Client: The target is galectin from Lipotes vexillifer: MAEIYKVPYRTSLANGFEVGTVMRIRGVVPKNADRFYINLLCSDEPDSEIVLHFNPRLDESSVVFNALKCGDWVLEEFGSGSAFQRGEAFDLLLIAKIKGFKVVMEDKEYHHFRYRIAAGRAFLVEVGGDVQLELVKIF

The starting minibinder is: MGLQIVPAEELEKILGPLEIKGKRFIVYLDDDEPGYIIVINEEAPPKSLQVPVTPEQYEQLKELMEKLREEEKQ

Predicted starting complex, target first:
């Protein structure tokens, strides 16, 4: 049995999620899951900008990527809805590349999200919603 | 293309000595940016390194990782 993290899970980034930063998340989607999210936040304030909102939606069979910039959601991007399944484990990397975040699911590239807010401005990671976390590591 | 766990000695045969220590690394090959790779040690201390590679080294890594992935299926 993998580790159990308290959800919502939050961890601070001393130097931000700068280019070259890698985050690994392993977890399980519960059998009754609707949605979960991974947010890269500028701060812990309620009105914080969200550098990346990565939102698997089991209830819509979709995966949404967006940013919250100056109080407004920008244009949604979609990844394949089949990437996450209820009752199944996942293992992903989120990589800050020069032009955007790259999401790698297991051993394959899943999505590339071009920066709308500089990655180095993300100082807090939050993972919440309908997810059981086994591992969150930042390199 | 993709991610693979690679023994350090196999990786060092292609790249030479690395500035990151470990027995096994997670290696990521990015098809969009083949001029360097990402090498990750998840053990203590956790660390990643971006390593510049030649086109020949990239192809050698791709072949190695495909071989290792095939071995895991068996």
């Amino acid at each position: 049995m993998a580790e159990i993290y308290k959800v919502p899970y939050r961890t601070s980034l001393a130097n931000g999620f700068e280019v070259g930063t890698v985050m690994r998340i392993r977890g399980v989607v519960p059998k009754n899951a609707d949605r979960f999210y991974i947010n890269l936040l500028c701060s812990d304030e309620p009105d914080s900008e969200i550098v990346l909102h990565f939102n698997p939606r089991l209830d819509e069979s979709s995966v949404v990527f967006n940013a919250l910039k100056c109080g407004d959601w920008v244009l949604e991007e979609f990844g394949s809805g089949s990437a996450f399944q209820r009752g199944e484990a996942f293992d992903l990397l989120l990589i800050a590349k020069i032009k955007g975040f790259k999401v790698v699911m297991e051993d394959k590239e899943y999505h590339h999200f071009r920066y709308r807010i500089a990655a180095g401005r993300a100082f807090l990671v939050e993972v919440g919603g309908d997810v059981q976390l086994e591992l969150v590591k930042i390199f | 293309m993709g991610l693979q766990i690679v023994p350090a000695e196999e990786l060092e045969k292609i790249l030479g000595p690395l500035e990151i220590k470990g027995k096994r690394f997670i290696v990521y090959l990015d098809d969009d940016e083949p001029g360097y790779i990402i090498v990750i040690n998840e053990e203590a201390p956790p660390k990643s390194l971006q390593v510049p590679v030649t086109p020949e080294q990239y192809e050698q890594l791709k072949e190695l990782m495909e071989k290792l992935r095939e071995e895991e299926k068996q």

Consultant: Every structure and outcome discussed here comes from computation, and none from a binding measurement.

Client: Which way does binding move for the p.Asn41Asp + p.Pro46Leu variant?

Consultant: Downward, in the prediction. The binder's Asn41 lies in its third strand and Pro46 in a loop. Neither the starting design nor this variant has a reliable placement on the target, so contacts cannot explain the drop. The starting design remains the parent, the best so far, on which the next variant is built.

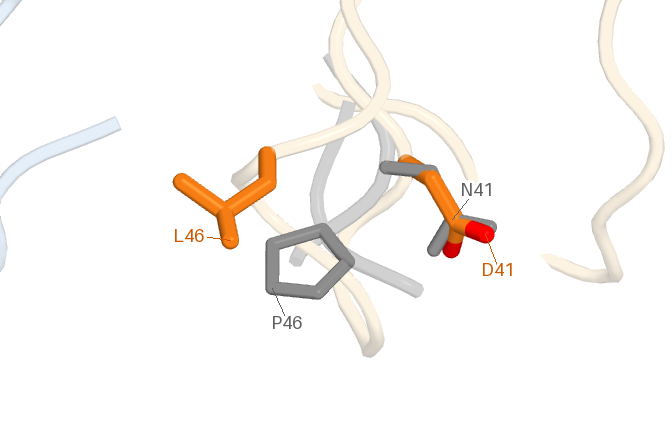
The p.Pro46Leu and p.Asn41Asp sites, with the old binder laid onto the new pose, old side chains gray and new ones orange; target residues, blue in these close-ups, are too distant to be drawn. These views use one predicted model apiece and draw its polar contacts as dashes; the text goes by what most predictions agree on, which may be fewer bonds.

Client: Suppose p.Tyr36Thr were present. Would this be a poorer binder?

Consultant: No, it is predicted to be about as good as before. A small hydroxyl-bearing side chain replaces an aromatic one in the third strand, but the placement stays uncertain. The parent is unchanged.

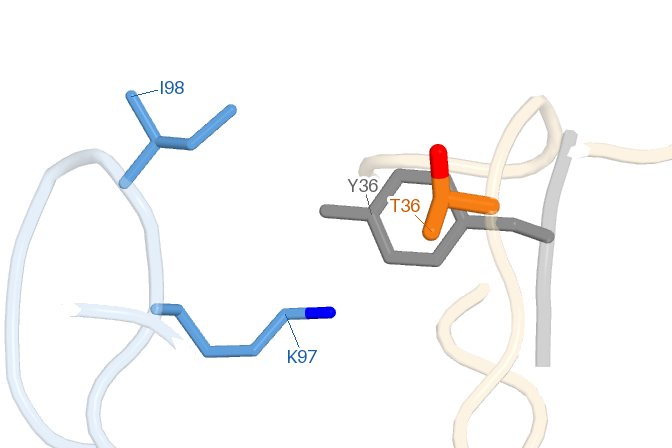
The p.Tyr36Thr site with target Lys97 and Ile98.

Client: Is p.Ser48Asp favourable or unfavourable for binding?

Consultant: Unfavourable, as computed. It adds a negative charge to the binder's fourth strand, though with no dependable pose before or after, the cause is unclear. Ser48 stays.

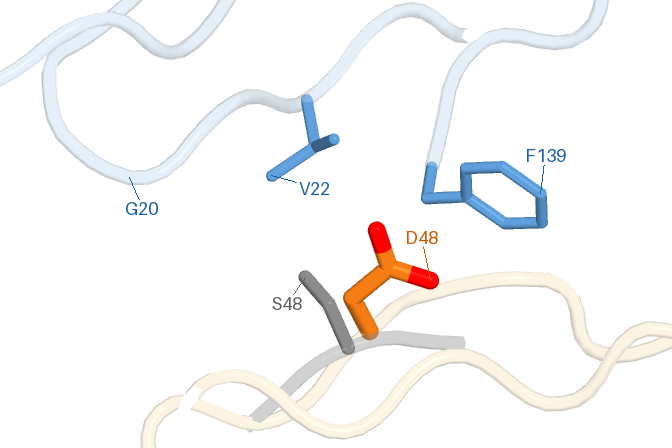
The p.Ser48Asp site with target Gly20, Val22 and Phe139.

Client: Is binding lower or higher after p.Asp30Gly + p.Asn41Val?

Consultant: Predicted binding is lower. A binder loop loses an acid and the third strand gains a hydrophobic residue. There is still no trustworthy interface to interpret, and neither replacement is kept.

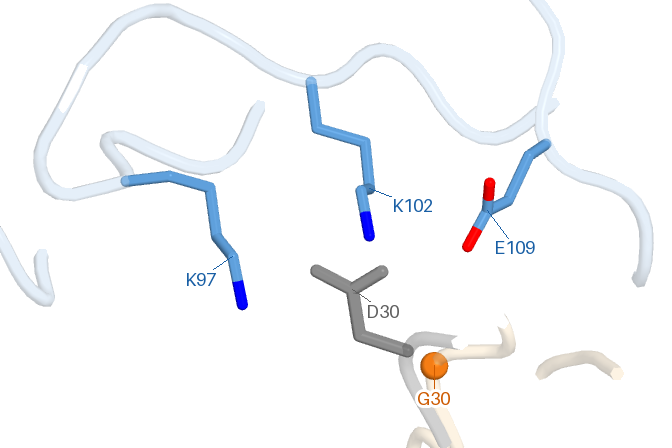
The p.Asp30Gly site with target Lys97, Lys102 and Glu109.

Client: Does p.Tyr28Phe + p.Ile38Thr make this a better binder?

Consultant: Yes, it is predicted to, and a well-defined pose now emerges. The binder's Phe28, in the second strand, rests against the target's Ile95, Lys102 and Val104. Thr38, in the third, only grazes target Val22, Ile95 and Lys97. A ring without a hydroxyl plausibly suits that largely nonpolar patch, but the replacements arrive together, so neither can take the credit alone. This variant becomes the parent.

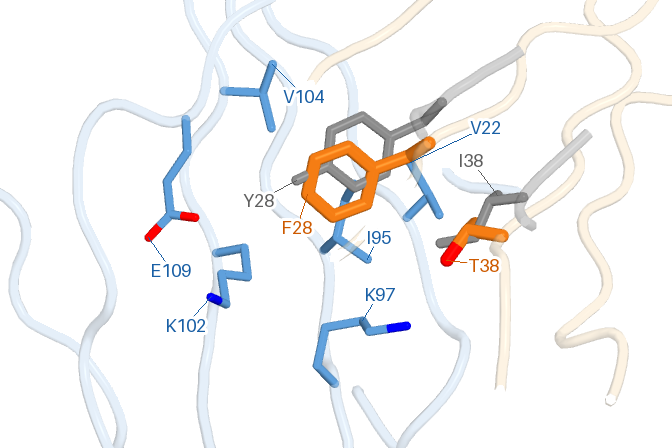
The p.Tyr28Phe and p.Ile38Thr sites with target Val22, Ile95, Lys97, Lys102 and Val104.

Client: In which direction does p.Glu42Asp shift binding?

Consultant: Upward: modelled binding improves. In its binder loop, Glu42 merely brushes the target's Arg24, Lys137 and Phe139. Asp42 forms a salt bridge and a backbone hydrogen bond with Lys137, and lies against Phe139. The charge is unchanged, so the shorter side chain probably fits this basic corner better. Asp42 is carried forward.

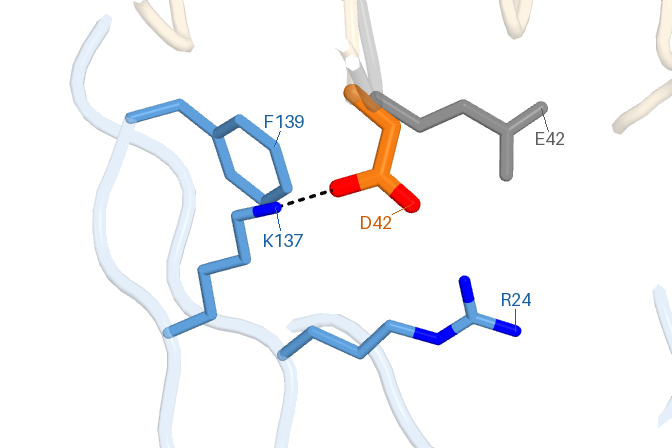
The p.Glu42Asp site with target Arg24, Lys137 and Phe139.

Client: With p.Asp42Met, would the binder be poorer?

Consultant: Yes, far poorer in the prediction. Methionine touches target Arg24 and Phe139, but the salt bridge and hydrogen bond to Lys137 disappear. The binder's Ile40 also leaves Phe139, its Pro46 leaves Lys137, and its Ser48 loses a hydrogen bond to the Phe139 backbone. That suggests the short acid anchors this whole stretch, and the parent keeps it.

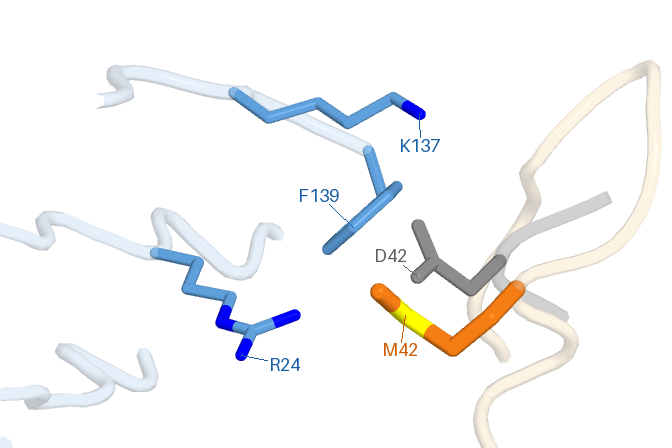
The p.Asp42Met site with target Arg24, Lys137 and Phe139.

Client: Would you call p.Glu33Gln + p.Ile40Leu favourable or unfavourable?

Consultant: Strongly unfavourable for predicted binding. In the parent, loop residue Glu33 lies along target Lys97 and Ile98, pairs with the Lys97 charge, and hydrogen-bonds to the backbone of Ile98 and Lys99. Ile40, in the third strand, sits against target Val22 and Phe139. The variant has no reliable pose and is dropped. Both replacements look conservative, yet one removes a charge and the other moves a side-chain branch; either could be responsible.

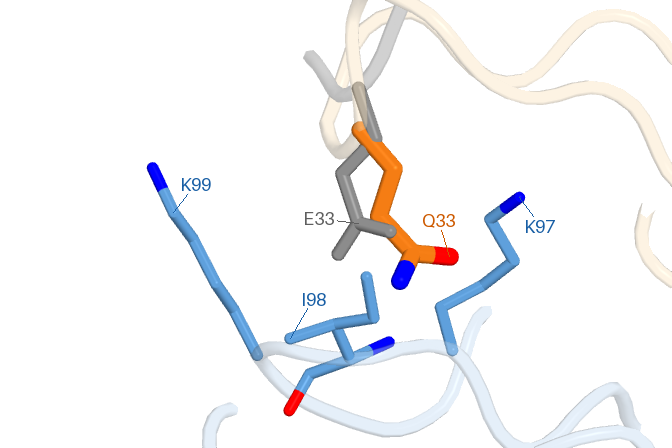
The p.Glu33Gln site with target Lys97, Ile98 and Lys99, the variant laid onto the earlier design's pose.

Client: Does binding end up lower or higher with p.Tyr36Val + p.Pro46Gly + p.Gln50Ile?

Consultant: Much lower, as modelled. In the parent, Tyr36 leans on target Ile98, and Pro46 on Lys137 and Phe139. Gln50, in the fourth strand, touches target Gly20 and hydrogen-bonds to Lys97. The variant shrinks the first side chain, loosens the loop and removes a polar group, and its placement becomes uncertain. The blame cannot be divided, and the parent stands.

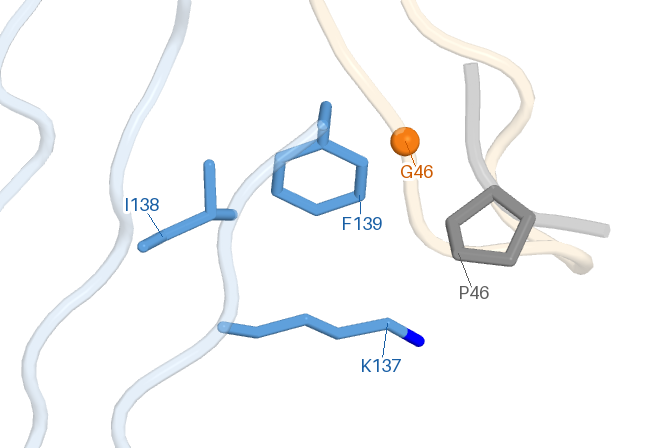
The p.Pro46Gly site with target Lys137, Ile138 and Phe139, the variant laid onto the earlier design's pose.

Client: Does p.Ile26Glu give a better binder?

Consultant: Yes, the prediction says it does. Ile26, in the binder's second strand, hardly reaches the target's Arg24, whereas Glu26 forms a salt bridge with it. The gain likely comes from offering that positive charge a partner in place of a hydrocarbon. This is the new parent.

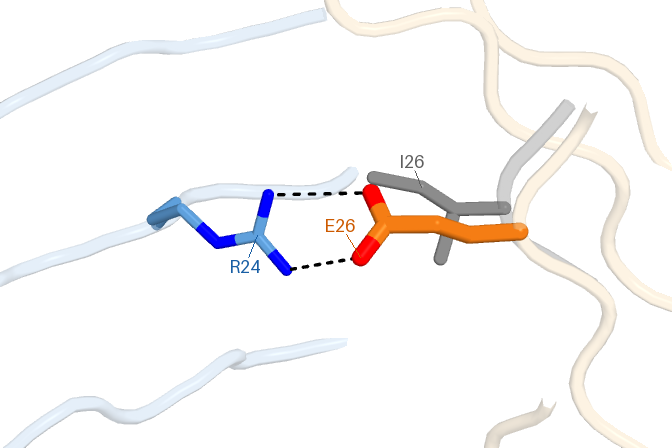
The p.Ile26Glu site with target Arg24.

Client: Which way does binding go for the p.Ile40Trp variant?

Consultant: Sharply downward, by computation. Ile40 nestles against target Val22 and Phe139, but with tryptophan the binder finds no convincing placement. The large ring may not fit there. The earlier variant carrying leucine also lost its pose, though alongside another replacement, so size may not be the whole story. Ile40 stays.

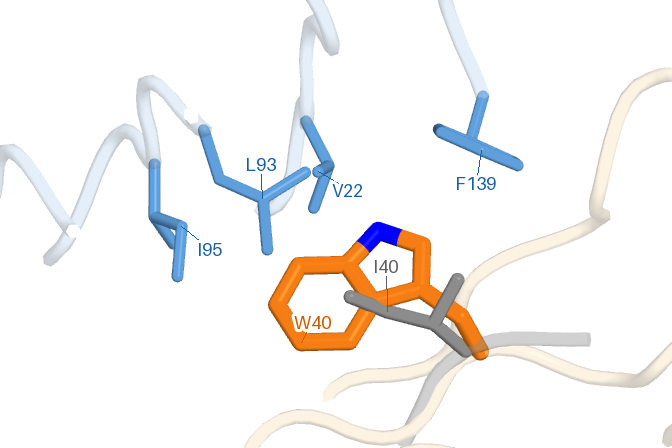
The p.Ile40Trp site with target Val22, Leu93, Ile95 and Phe139, the variant laid onto the earlier design's pose.

Client: Suppose p.Tyr36Trp + p.Thr38Phe + p.Ser48Pro were present. Would binding be poorer?

Consultant: Yes, it is expected to be much poorer. The parent's Tyr36 contacts target Ile98, and its Thr38 skims Val22, Ile95 and Lys97. Its Ser48 hydrogen-bonds to the backbone of target Gly20 and Phe139 and touches Val22 and Phe139. The variant has no dependable pose. Bigger rings could crowd the interface, and proline lacks both the hydroxyl and the backbone NH of serine, but these effects cannot be separated. None is kept.

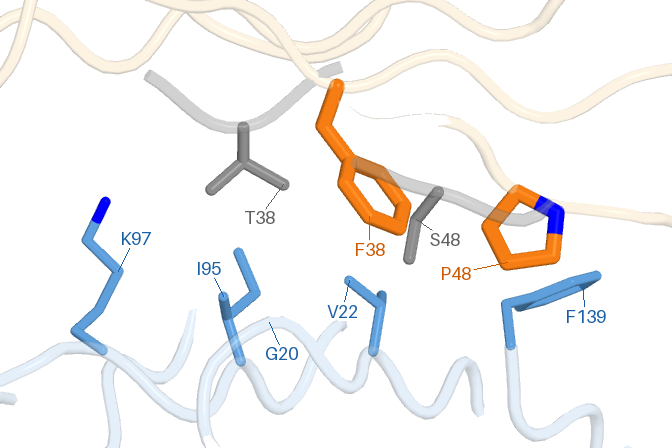
The p.Ser48Pro and p.Thr38Phe sites with target Gly20, Val22, Ile95, Lys97 and Phe139.

Client: Is p.Phe28Met favourable or unfavourable?

Consultant: Unfavourable in the prediction. Met28 keeps phenylalanine's contacts with target Ile95 and Lys102 but misses Val104, and the binder's Asp32 no longer rests on Lys102. A new backbone hydrogen bond between binder Met1 and target Glu109 does not compensate. A flexible chain seems to cover this patch less well than the ring, so Phe28 remains.

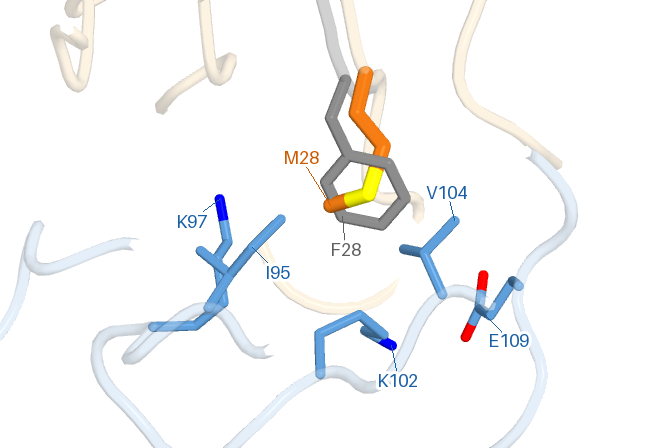
The p.Phe28Met site with target Ile95, Lys102, Val104 and Glu109.

Client: After p.Glu26Leu + p.Phe28Ala, is binding lower or higher?

Consultant: Computed binding is far lower. Leu26 makes no lasting contact where glutamate paired with target Arg24. Ala28 gives up target Ile95, Lys102 and Val104 and only just reaches Leu93. Binder Asp32 also slips off Lys102, and Ser48 off target Val22. Given the single replacements at both positions, each loss probably contributes. The parent is retained.

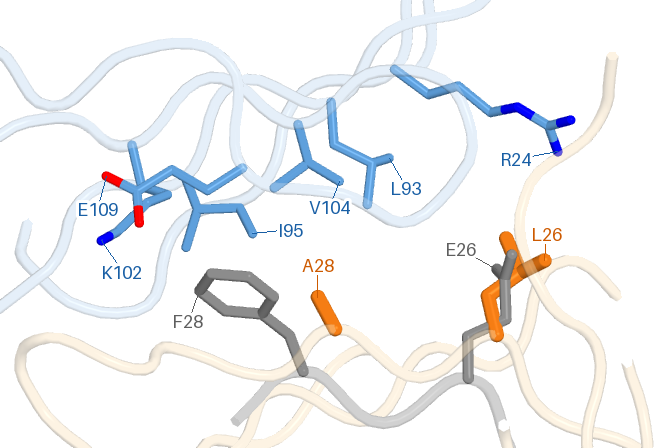
The p.Phe28Ala and p.Glu26Leu sites with target Arg24, Leu93, Ile95, Lys102 and Val104.

Client: Does p.Glu33Tyr + p.Gln50Tyr + p.Arg69Asn make it a better binder?

Consultant: No, a worse one, as predicted. Tyr33 holds none of glutamate's contacts with the target's Lys97 to Lys99 loop. Tyr50 spreads over target Val19, Gly20, Lys97 and Ile98, trading glutamine's hydrogen bond to Lys97 for one to the Ile98 backbone. Position 69, in the binder's second helix, has no persistent target contact either way. Binder Asp32 and Ser48 again lose their packing on Lys102 and Val22. Losing Glu33 is a plausible cause, though not an isolated one, and the variant is set aside.

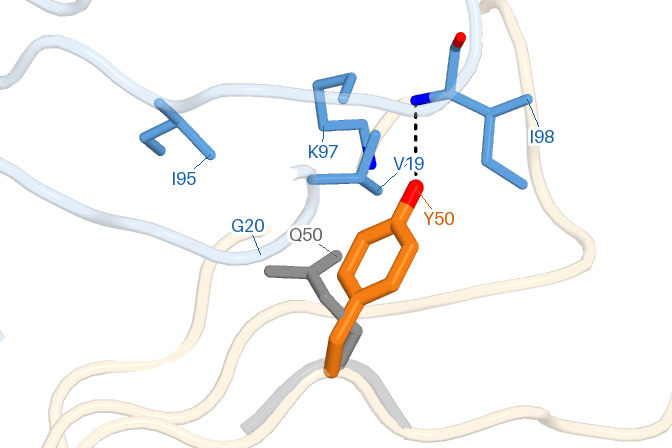
The p.Gln50Tyr site with target Val19, Gly20, Lys97 and Ile98.

Client: What direction does binding take with p.Leu3Arg?

Consultant: Downward, in the model. Leu3, in the binder's first strand, touches target Leu93 and Asp107 and makes a backbone-to-backbone hydrogen bond with Asp107. Arginine preserves that bond and adds a salt bridge to Asp107. However, it loses Leu93 and brings positive charge near target Arg24, while binder Ser48 leaves Val22. Repulsion and lost packing apparently outweigh the new ion pair, so Leu3 stays.

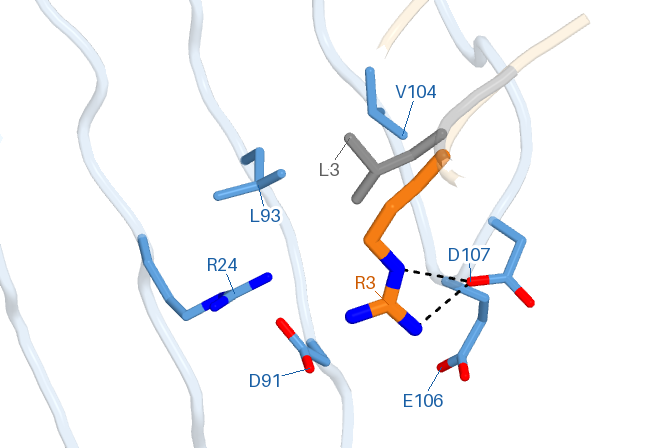
The p.Leu3Arg site with target Arg24, Leu93 and Asp107.

Client: If p.Tyr36Thr + p.Ala44Gly + p.Gln50Glu were present, would the binder be poorer?

Consultant: No, it is predicted to be better. Thr36 exchanges tyrosine's packing on target Ile98 for a hydrogen bond to Lys97. Glu50 still touches target Gly20 and turns glutamine's hydrogen bond with Lys97 into a salt bridge, while binder Asp30 gives up its own bridge to that lysine. Loop position 44 has no stable target contact before or after. Better pairing around Lys97 may explain the gain, but no replacement can be singled out: p.Tyr36Thr alone looked neutral, in a design without a settled pose. All three are kept.

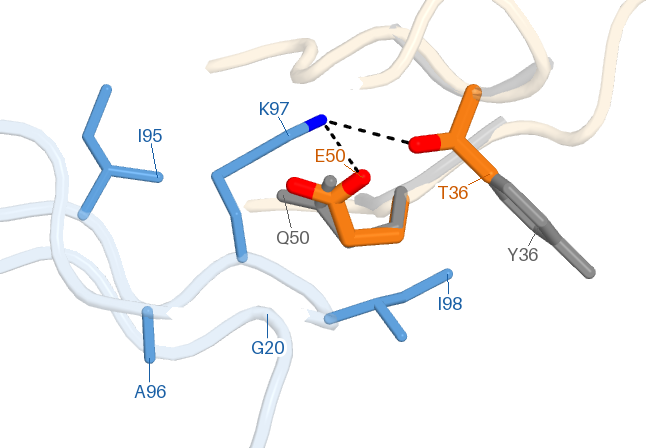
The p.Gln50Glu and p.Tyr36Thr sites with target Gly20, Lys97 and Ile98.

Client: Which design is best overall?

Consultant: That last variant, with a confidently modelled interface and far better predicted binding than the start. It carries p.Ile26Glu + p.Tyr28Phe + p.Tyr36Thr + p.Ile38Thr + p.Glu42Asp + p.Ala44Gly + p.Gln50Glu.

Its sequence is: MGLQIVPAEELEKILGPLEIKGKRFEVFLDDDEPGTITVINDEGPPKSLEVPVTPEQYEQLKELMEKLREEEKQ

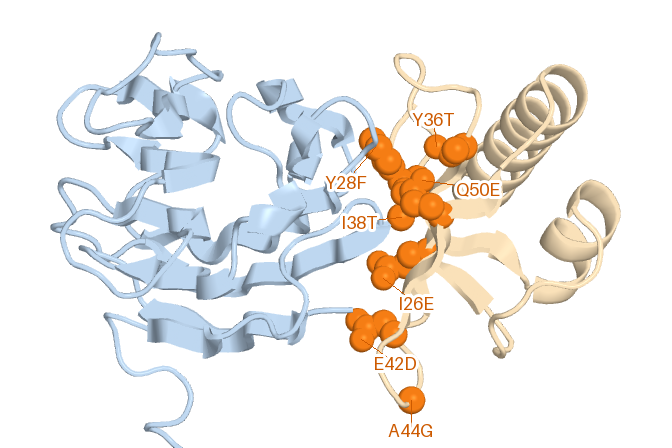
The whole final complex, with the target pale blue, the binder pale orange and side chains that differ from the start as orange spheres.

Client: What does this target want from a binder?

Consultant: The predictions favour well-fitted hydrophobic side chains flanked by acids that meet the target's positive charges. For packing, they favour binder Phe28 on target Ile95, Lys102 and Val104, Ile40 on Val22 and Phe139, and Leu3 on Leu93. For charge, they favour binder Glu26 facing target Arg24, and a short acid, Asp42, bridging Arg24 and Lys137.

Support is less direct for positions improved or tested only in combination, or left untested. Binder Glu50 and Thr36 engage target Lys97, Glu33 holds the Ile98 and Lys99 backbone, and Pro46 rests on Lys137 and Phe139. Binder Ser48 bonds to the target's Gly20 backbone, while Asp30 and Asp32 pair with Lys102, although both lie near the like-charged Glu109.

The predictions argue against removing the acids at binder positions 26 and 42, giving up the ring at 28, putting a bulky ring at 40, or placing a positive side chain at 3, near target Arg24.